# Editing a nanobody against a Moraxella colicin immunity domain-containing protein

The target was a colicin immunity domain-containing protein from an unclassified Moraxella, possibly a single domain of it.

Target sequence: MTTLLKLASDFHQGKYQAEEFMMKYLEAWRTPRKETVTDEQATAGWHIFSACDRFAPDLGLDGIDDDPDININETQFRKEVEQILKSVGLIRP

Starting nanobody, numbered sequentially along the chain: EVQLVESGGGLVQAGESLRLSCAASGSISDLYNGGWYRQPPGKQREGVAAIGPMGLTRYAESVKGRFAISKANAKNTVYLQMNSLRPEDTAVYYCKVLYFGTDYWGQGTQVTVSS

A model of the two together, with the target as the first chain:
Amino acid sequence: MTTLLKLASDFHQGKYQAEEFMMKYLEAWRTPRKETVTDEQATAGWHIFSACDRFAPDLGLDGIDDDPDININETQFRKEVEQILKSVGLIRP
Amino acid sequence: EVQLVESGGGLVQAGESLRLSCAASGSISDLYNGGWYRQPPGKQREGVAAIGPMGLTRYAESVKGRFAISKANAKNTVYLQMNSLRPEDTAVYYCKVLYFGTDYWGQGTQVTVSS
Repeated sequence: MTTLLKLASDFHQGKYQAEEFMMKYLEAWRTPRKETVTDEQATAGWHIFSACDRFAPDLGLDGIDDDPDININETQFRKEVEQILKSVGLIRP
Repeated sequence: EVQLVESGGGLVQAGESLRLSCAASGSISDLYNGGWYRQPPGKQREGVAAIGPMGLTRYAESVKGRFAISKANAKNTVYLQMNSLRPEDTAVYYCKVLYFGTDYWGQGTQVTVSS
């Protein structure tokens, strides 16, 4: 399990609030590491990065725009991360 | 700890522009969610604009096309460029930073738009 996928698995297990996880993931994403990564793991890592990049923790609060093609809220963010973890066999369907 | 200082508020005429700044100091990197909120007289505080850690922006419908949020990563500063100001934009404007699970709020800056 890669460093990035471990962070996402820990988030799914309830170790982090959503914004906290997003911040940890983005920080880890830009930090070089010496890890062997399969193509499947690399694709999953990129999809989680994409979800983090679109996650708007303030979305749907106080009237800020809720366009899911550009921004996603916490409910959609958790769903996307869960589906990616399922796709690489880190959690069961 | 993180401290936020807003600046750039004032009194302007309708149709004019203002630029608000929100400088973050303390133990903070450039990976944060920034935002601007406003409280019009006698109303609840409402969201205006937000910017993500990687720069993705989002806006309230009432300000789209007129306001622009940005941030300067090297300065840990969030900006709100407010163009084509209207009397209904009159409010106290608050900066918010969300950083590793903690909300930080500025003390507010008054914007008054006269007709």

All structures and binding changes here were computed by a prediction model, and none was measured experimentally.

## 1. Leu31→Gly

The first edit removed the side chain of the binder's Leu31, in CDR1. The model could not place the starting nanobody reliably, so this leucine had no known contacts. The edit was predicted to weaken binding. The mutant's position was equally uncertain, leaving no contacts to explain the loss.

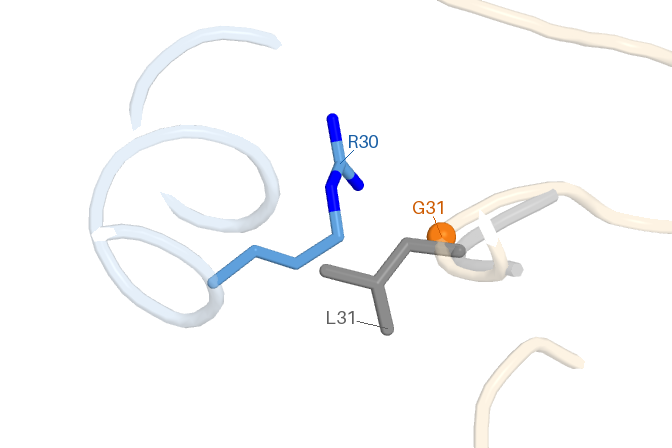
Leu31→Gly near target Arg30, with the old binder laid onto the new pose, the old side chain gray, the new residue orange and the target blue. Only one of the repeated predictions is pictured each time, with dashes for its possible hydrogen bonds; the text counts only contacts that most of the models share.

## 2. Leu56→Arg

Leu56, in CDR2 of the still unplaced starting design, became arginine. The result was a large predicted gain, and this mutant became the parent. It settled into a defined pose, with Arg56 forming a salt bridge to target Asp53, hydrogen-bonding to that residue's backbone and lying against target Arg54. A long, positive side chain probably supplied an anchor at this acidic spot.

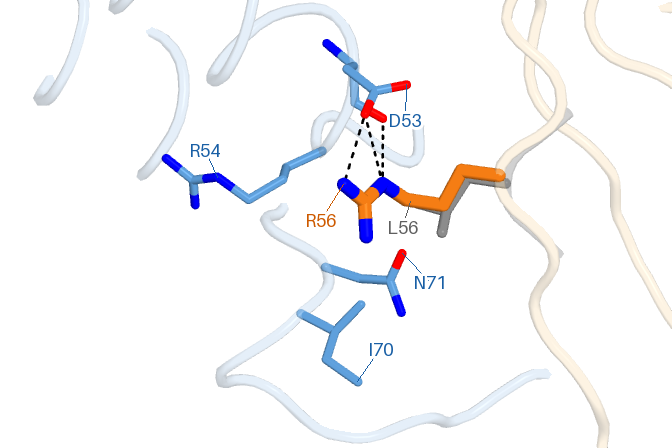
Leu56→Arg with target Asp53, Arg54, Ile70 and Asn71.

## 3. Met54→Leu

The binder's Met54, in CDR2, rested on target Leu26 and Phe49. Leucine was predicted to improve binding and was carried forward. It kept both contacts and also packed against target Asp53. The branched, less flexible side chain may have fitted this hydrophobic patch more snugly.

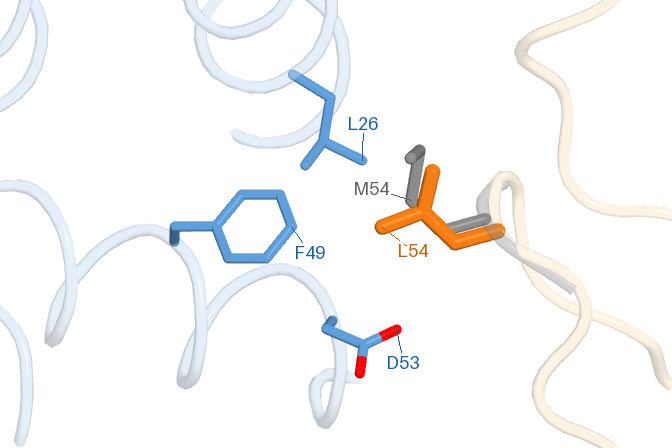
Met54→Leu with target Leu26, Phe49 and Asp53.

## 4. Asn33→Pro

Proline replaced CDR1's Asn33, which lay against target Pro57. By the model, this mutant was far less likely to bind. No reliable pose remained. Losing the asparagine may have removed support for the interface, and proline's ring could also have distorted the loop.

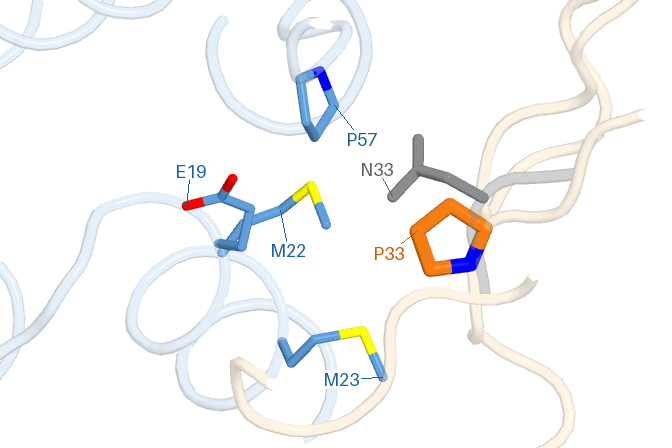
Asn33→Pro with target Glu19, Met22, Met23 and Pro57.

## 5. Arg56→Glu

This edit reversed the charge of the binder's Arg56. In the parent, it formed a salt bridge with target Asp53, hydrogen-bonded to the backbones of Asp53 and Ile70, and touched Arg54. A large predicted loss followed, and the model could no longer position the nanobody. Glutamate would likely repel Asp53, and it cannot donate hydrogen bonds to backbone carbonyls.

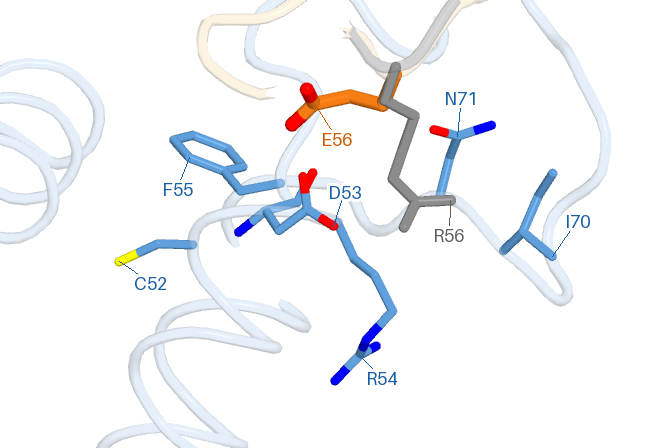
Arg56→Glu laid onto the parent's pose, with target Cys52, Asp53, Arg54, Phe55, Ile70 and Asn71.

## 6. Gly101→Lys

Gly101, in CDR3, hydrogen-bonded through its backbone to target Glu19. Lysine there was predicted to impair binding. It packed against target Gln17, but the backbone bonds to Glu19 from both this position and the binder's Phe100 disappeared. Elsewhere, binder Arg56 gained a hydrogen bond to target Asn71, and binder Pro53 lost touch with target Met23. Adding a side chain probably disturbed the loop shape that held Glu19.

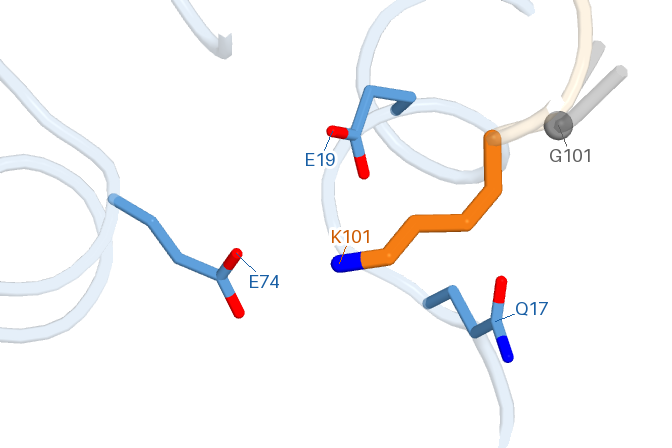
Gly101→Lys with target Gln17, Glu19 and Glu74.

## 7. Arg58→Met

The binder's Arg58, in CDR2, made a salt bridge with target Asp58 and packed against it, Ala56 and Asn71. Substituting methionine was predicted to weaken binding greatly. The nanobody shifted, bringing Met58 and its framework Tyr37 against target Leu59. The binder also lost the salt bridge from Arg56 to target Asp53 and the backbone bond from Gly47 to target Asp62. Arg58's charge pair had apparently helped hold the whole binder in register.

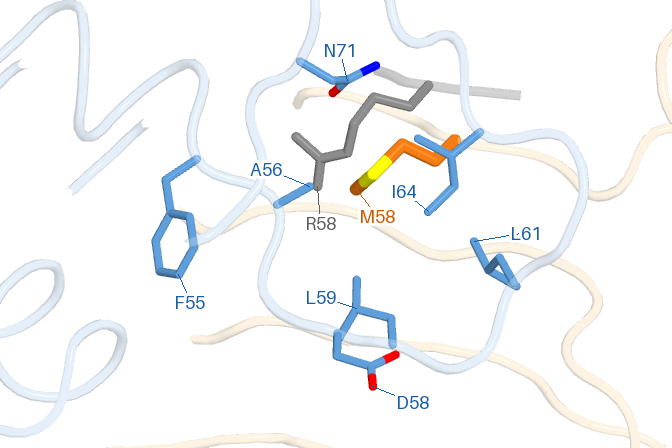
Arg58→Met with target Phe55, Ala56, Asp58, Leu59, Leu61, Ile64 and Asn71.

## 8. Arg58→Trp

The same arginine, paired with target Asp58 in the parent, was exchanged for tryptophan. This too brought a large predicted loss. In a shifted pose, Trp58 packed on target Ala56, Leu59 and Ile64 and hydrogen-bonded to Asn71. The binder made further contacts with target Leu59 and Gly60, but its Asn33, Gly47 and Arg56 lost their links to target Pro57, Asp62 and Asp53, respectively. Extra packing seemed unable to replace the positive charge.

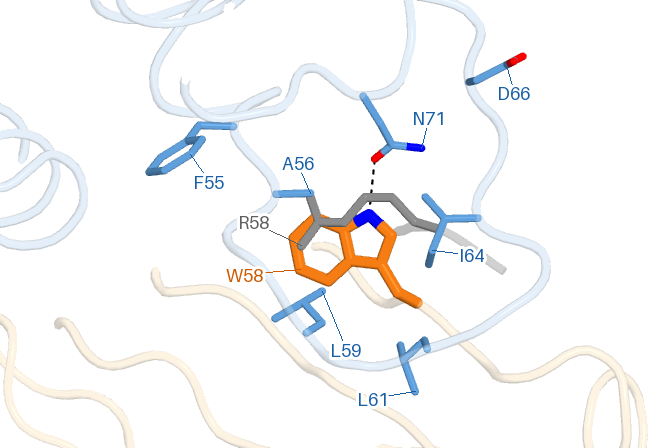
Arg58→Trp with target Phe55, Ala56, Leu59, Leu61, Ile64, Asp66 and Asn71.

## 9. Leu98→Ala

CDR3's Leu98, which packed against target Glu19 and Pro57, was shortened to alanine. The model judged the mutant less likely to bind. Ala98 only grazed target Glu19 and Met23. Binder Asn33 also came away from target Pro57, and binder Pro53 and Tyr99 from Met23. The smaller side chain probably left a gap that loosened the surrounding packing.

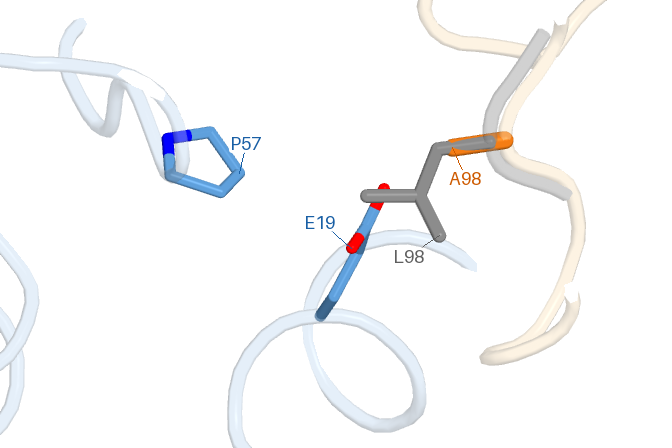
Leu98→Ala with target Glu19 and Pro57.

## 10. Asn33→Gly

The binder's Asn33, the neighbor of target Pro57, was next changed to glycine. Predicted binding weakened sharply. As with proline, the model found no dependable pose. Since both a rigid and a flexible replacement had this effect, the asparagine itself probably mattered, through its contact or by shaping CDR1.

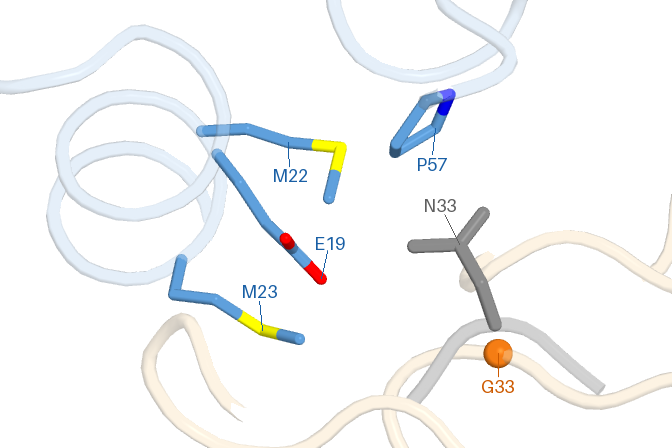
Asn33→Gly with target Glu19, Met22, Met23 and Pro57.

## 11. Leu54→Asn

The binder's Leu54 sat against target Leu26, Phe49 and Asp53. Asparagine, similar in size but polar, gave a predicted loss. It hydrogen-bonded to Asp53 but gave up the leucine's packing. Binder Arg58 also traded target Asn71 for Ile64, and binder Pro53 left target Met23. The new bond apparently did not make up for uncovering the hydrophobic patch.

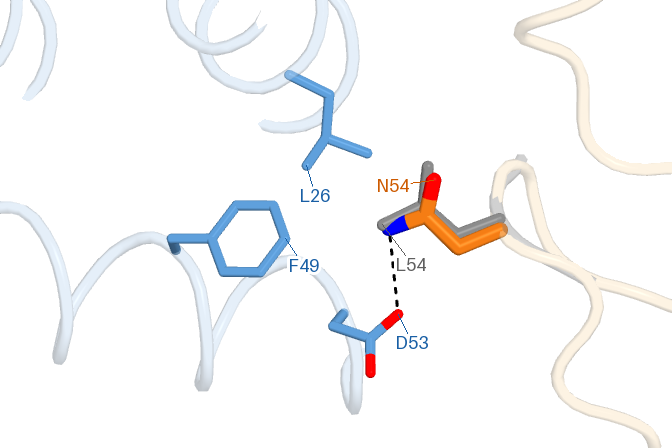
Leu54→Asn with target Leu26, Phe49 and Asp53.

## 12. Asp30→Trp

In CDR1, the binder's Asp30 formed a salt bridge with target Arg30. Changing it to tryptophan was predicted to impair binding. Trp30 packed against the arginine, while the binder's Leu31 lost its own contact there. Aromatic rings can pair well with arginine, but an opposite charge seemed the better partner here.

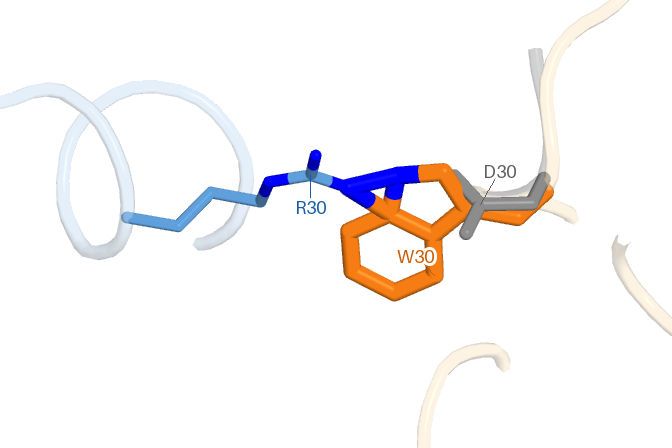
Asp30→Trp with target Arg30.

## 13. Leu98→Ile

The binder's Leu98, lying against target Glu19 and Pro57, became its isomer isoleucine. This mutant was less likely to bind, by the model. Ile98 retained both contacts, and only the packing of binder Pro53 on target Met23 was lost. The contacts did not clearly explain the result, though together with the alanine mutant it suggested that leucine's shape mattered as well as its size.

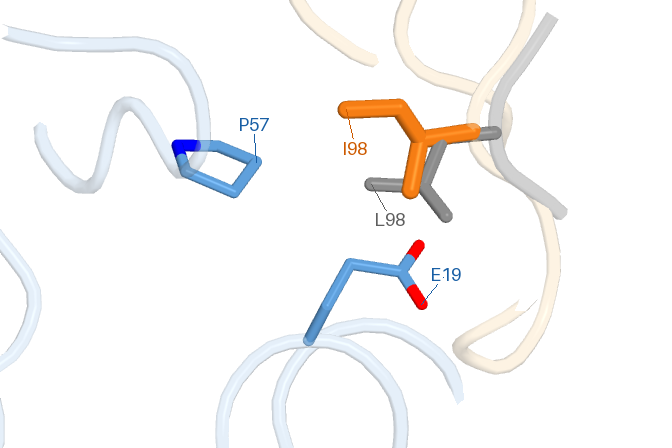
Leu98→Ile with target Glu19 and Pro57.

## 14. Asp30→Arg

Arginine replaced the binder's Asp30, the salt-bridge partner of target Arg30. The predicted loss was large, and the nanobody's placement became uncertain. Two positive side chains facing each other probably repelled, which would explain why this edit cost more than neutral tryptophan.

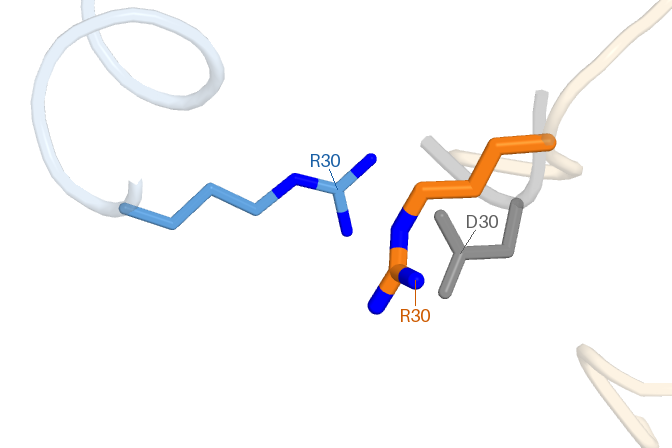
Asp30→Arg laid onto the parent's pose, with target Arg30.

## 15. Arg56→Leu

The binder's Arg56, which engaged target Asp53, Arg54 and Ile70, was returned to leucine, now with Leu54 present. The reversion was predicted to weaken binding. A pose survived, but Leu56 touched only target Ile70. Binder Arg58 also exchanged its salt bridge to target Asp58 for hydrogen bonds to the backbones of target Arg54 and Phe55. The order at position 56, positive over neutral over negative, fitted a charge interaction with Asp53.

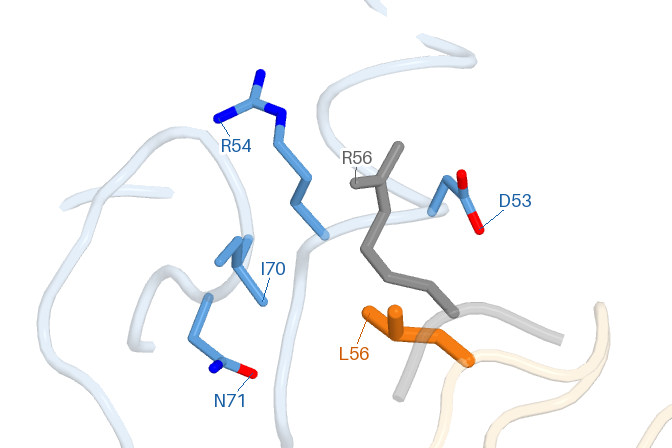
Arg56→Leu with target Asp53, Arg54, Ile70 and Asn71.

## 16. Tyr99→His

Tyr99, in CDR3, rested on target Met23. Histidine left predicted binding essentially unchanged, and the parent was kept. His99 still packed on Met23, although binder Pro53 lost that contact and binder Leu54 came off target Leu26. A smaller ring appeared sufficient at this position.

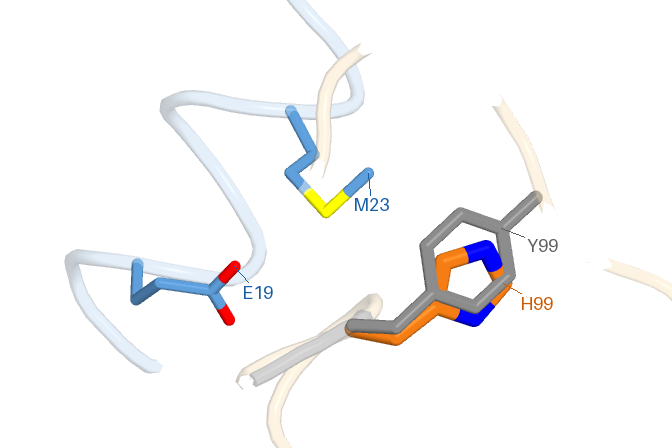
Tyr99→His with target Glu19 and Met23.

## 17. Phe100→Tyr

CDR3's Phe100 packed against target Met23 and Lys24 and hydrogen-bonded through its backbone to Glu19. Tyrosine was predicted to strengthen binding, and the edit was retained. Tyr100 made the same contacts, while binder Pro53 lost its packing on Met23, so no new interaction accounted for the gain. The hydroxyl may simply have suited the charged surroundings.

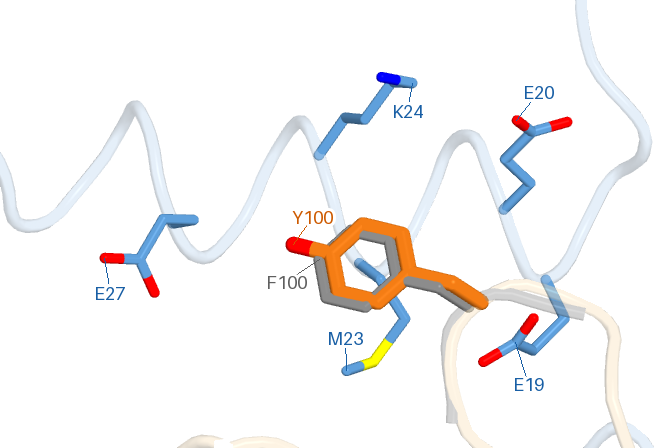
Phe100→Tyr with target Glu19, Glu20, Met23, Lys24 and Glu27.

## The final design

The best design combined Leu56→Arg, Met54→Leu and Phe100→Tyr. By the model, it was far more likely to bind than the starting nanobody, and its interface was predicted with confidence.

Final sequence: EVQLVESGGGLVQAGESLRLSCAASGSISDLYNGGWYRQPPGKQREGVAAIGPLGRTRYAESVKGRFAISKANAKNTVYLQMNSLRPEDTAVYYCKVLYYGTDYWGQGTQVTVSS

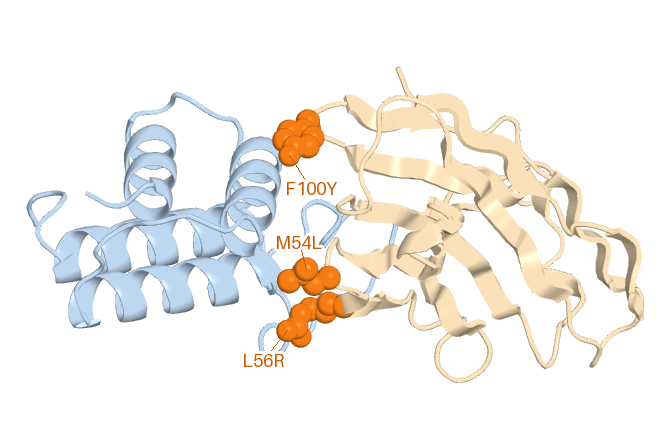
The final complex, with the target pale blue, the binder pale orange and the side chains that differ from the start as orange spheres.

## What the predictions favored for this target

The predictions favored matched charges at three binder positions: Arg56 against target Asp53, Arg58 against target Asp58, and Asp30 against target Arg30. Neutral replacements were predicted to impair binding at all three, and charge reversals at 30 and 56 left no reliable pose.

Packing called for leucine at binder position 54, over target Leu26 and Phe49, and at 98, against target Glu19 and Pro57. Asn33 was best left in place beside Pro57. In CDR3, tyrosine or histidine served at 99, tyrosine was preferred to phenylalanine at 100, and Gly101 kept the backbone bonded to target Glu19.

In the final model, binder Leu31 also packed on target Leu26, Glu27 and Arg30, and binder Pro53 on Met22 and Leu26. Binder Tyr37, Gly47, Tyr59 and Lys64 held the target loop from Asp62 to Asp65, though none of these four was varied.

Besides disrupting the charge pairs, the changes to avoid, on these predictions, were glycine at 31, glycine or proline at 33, polar asparagine at 54, a smaller or differently branched side chain at 98, and lysine at 101.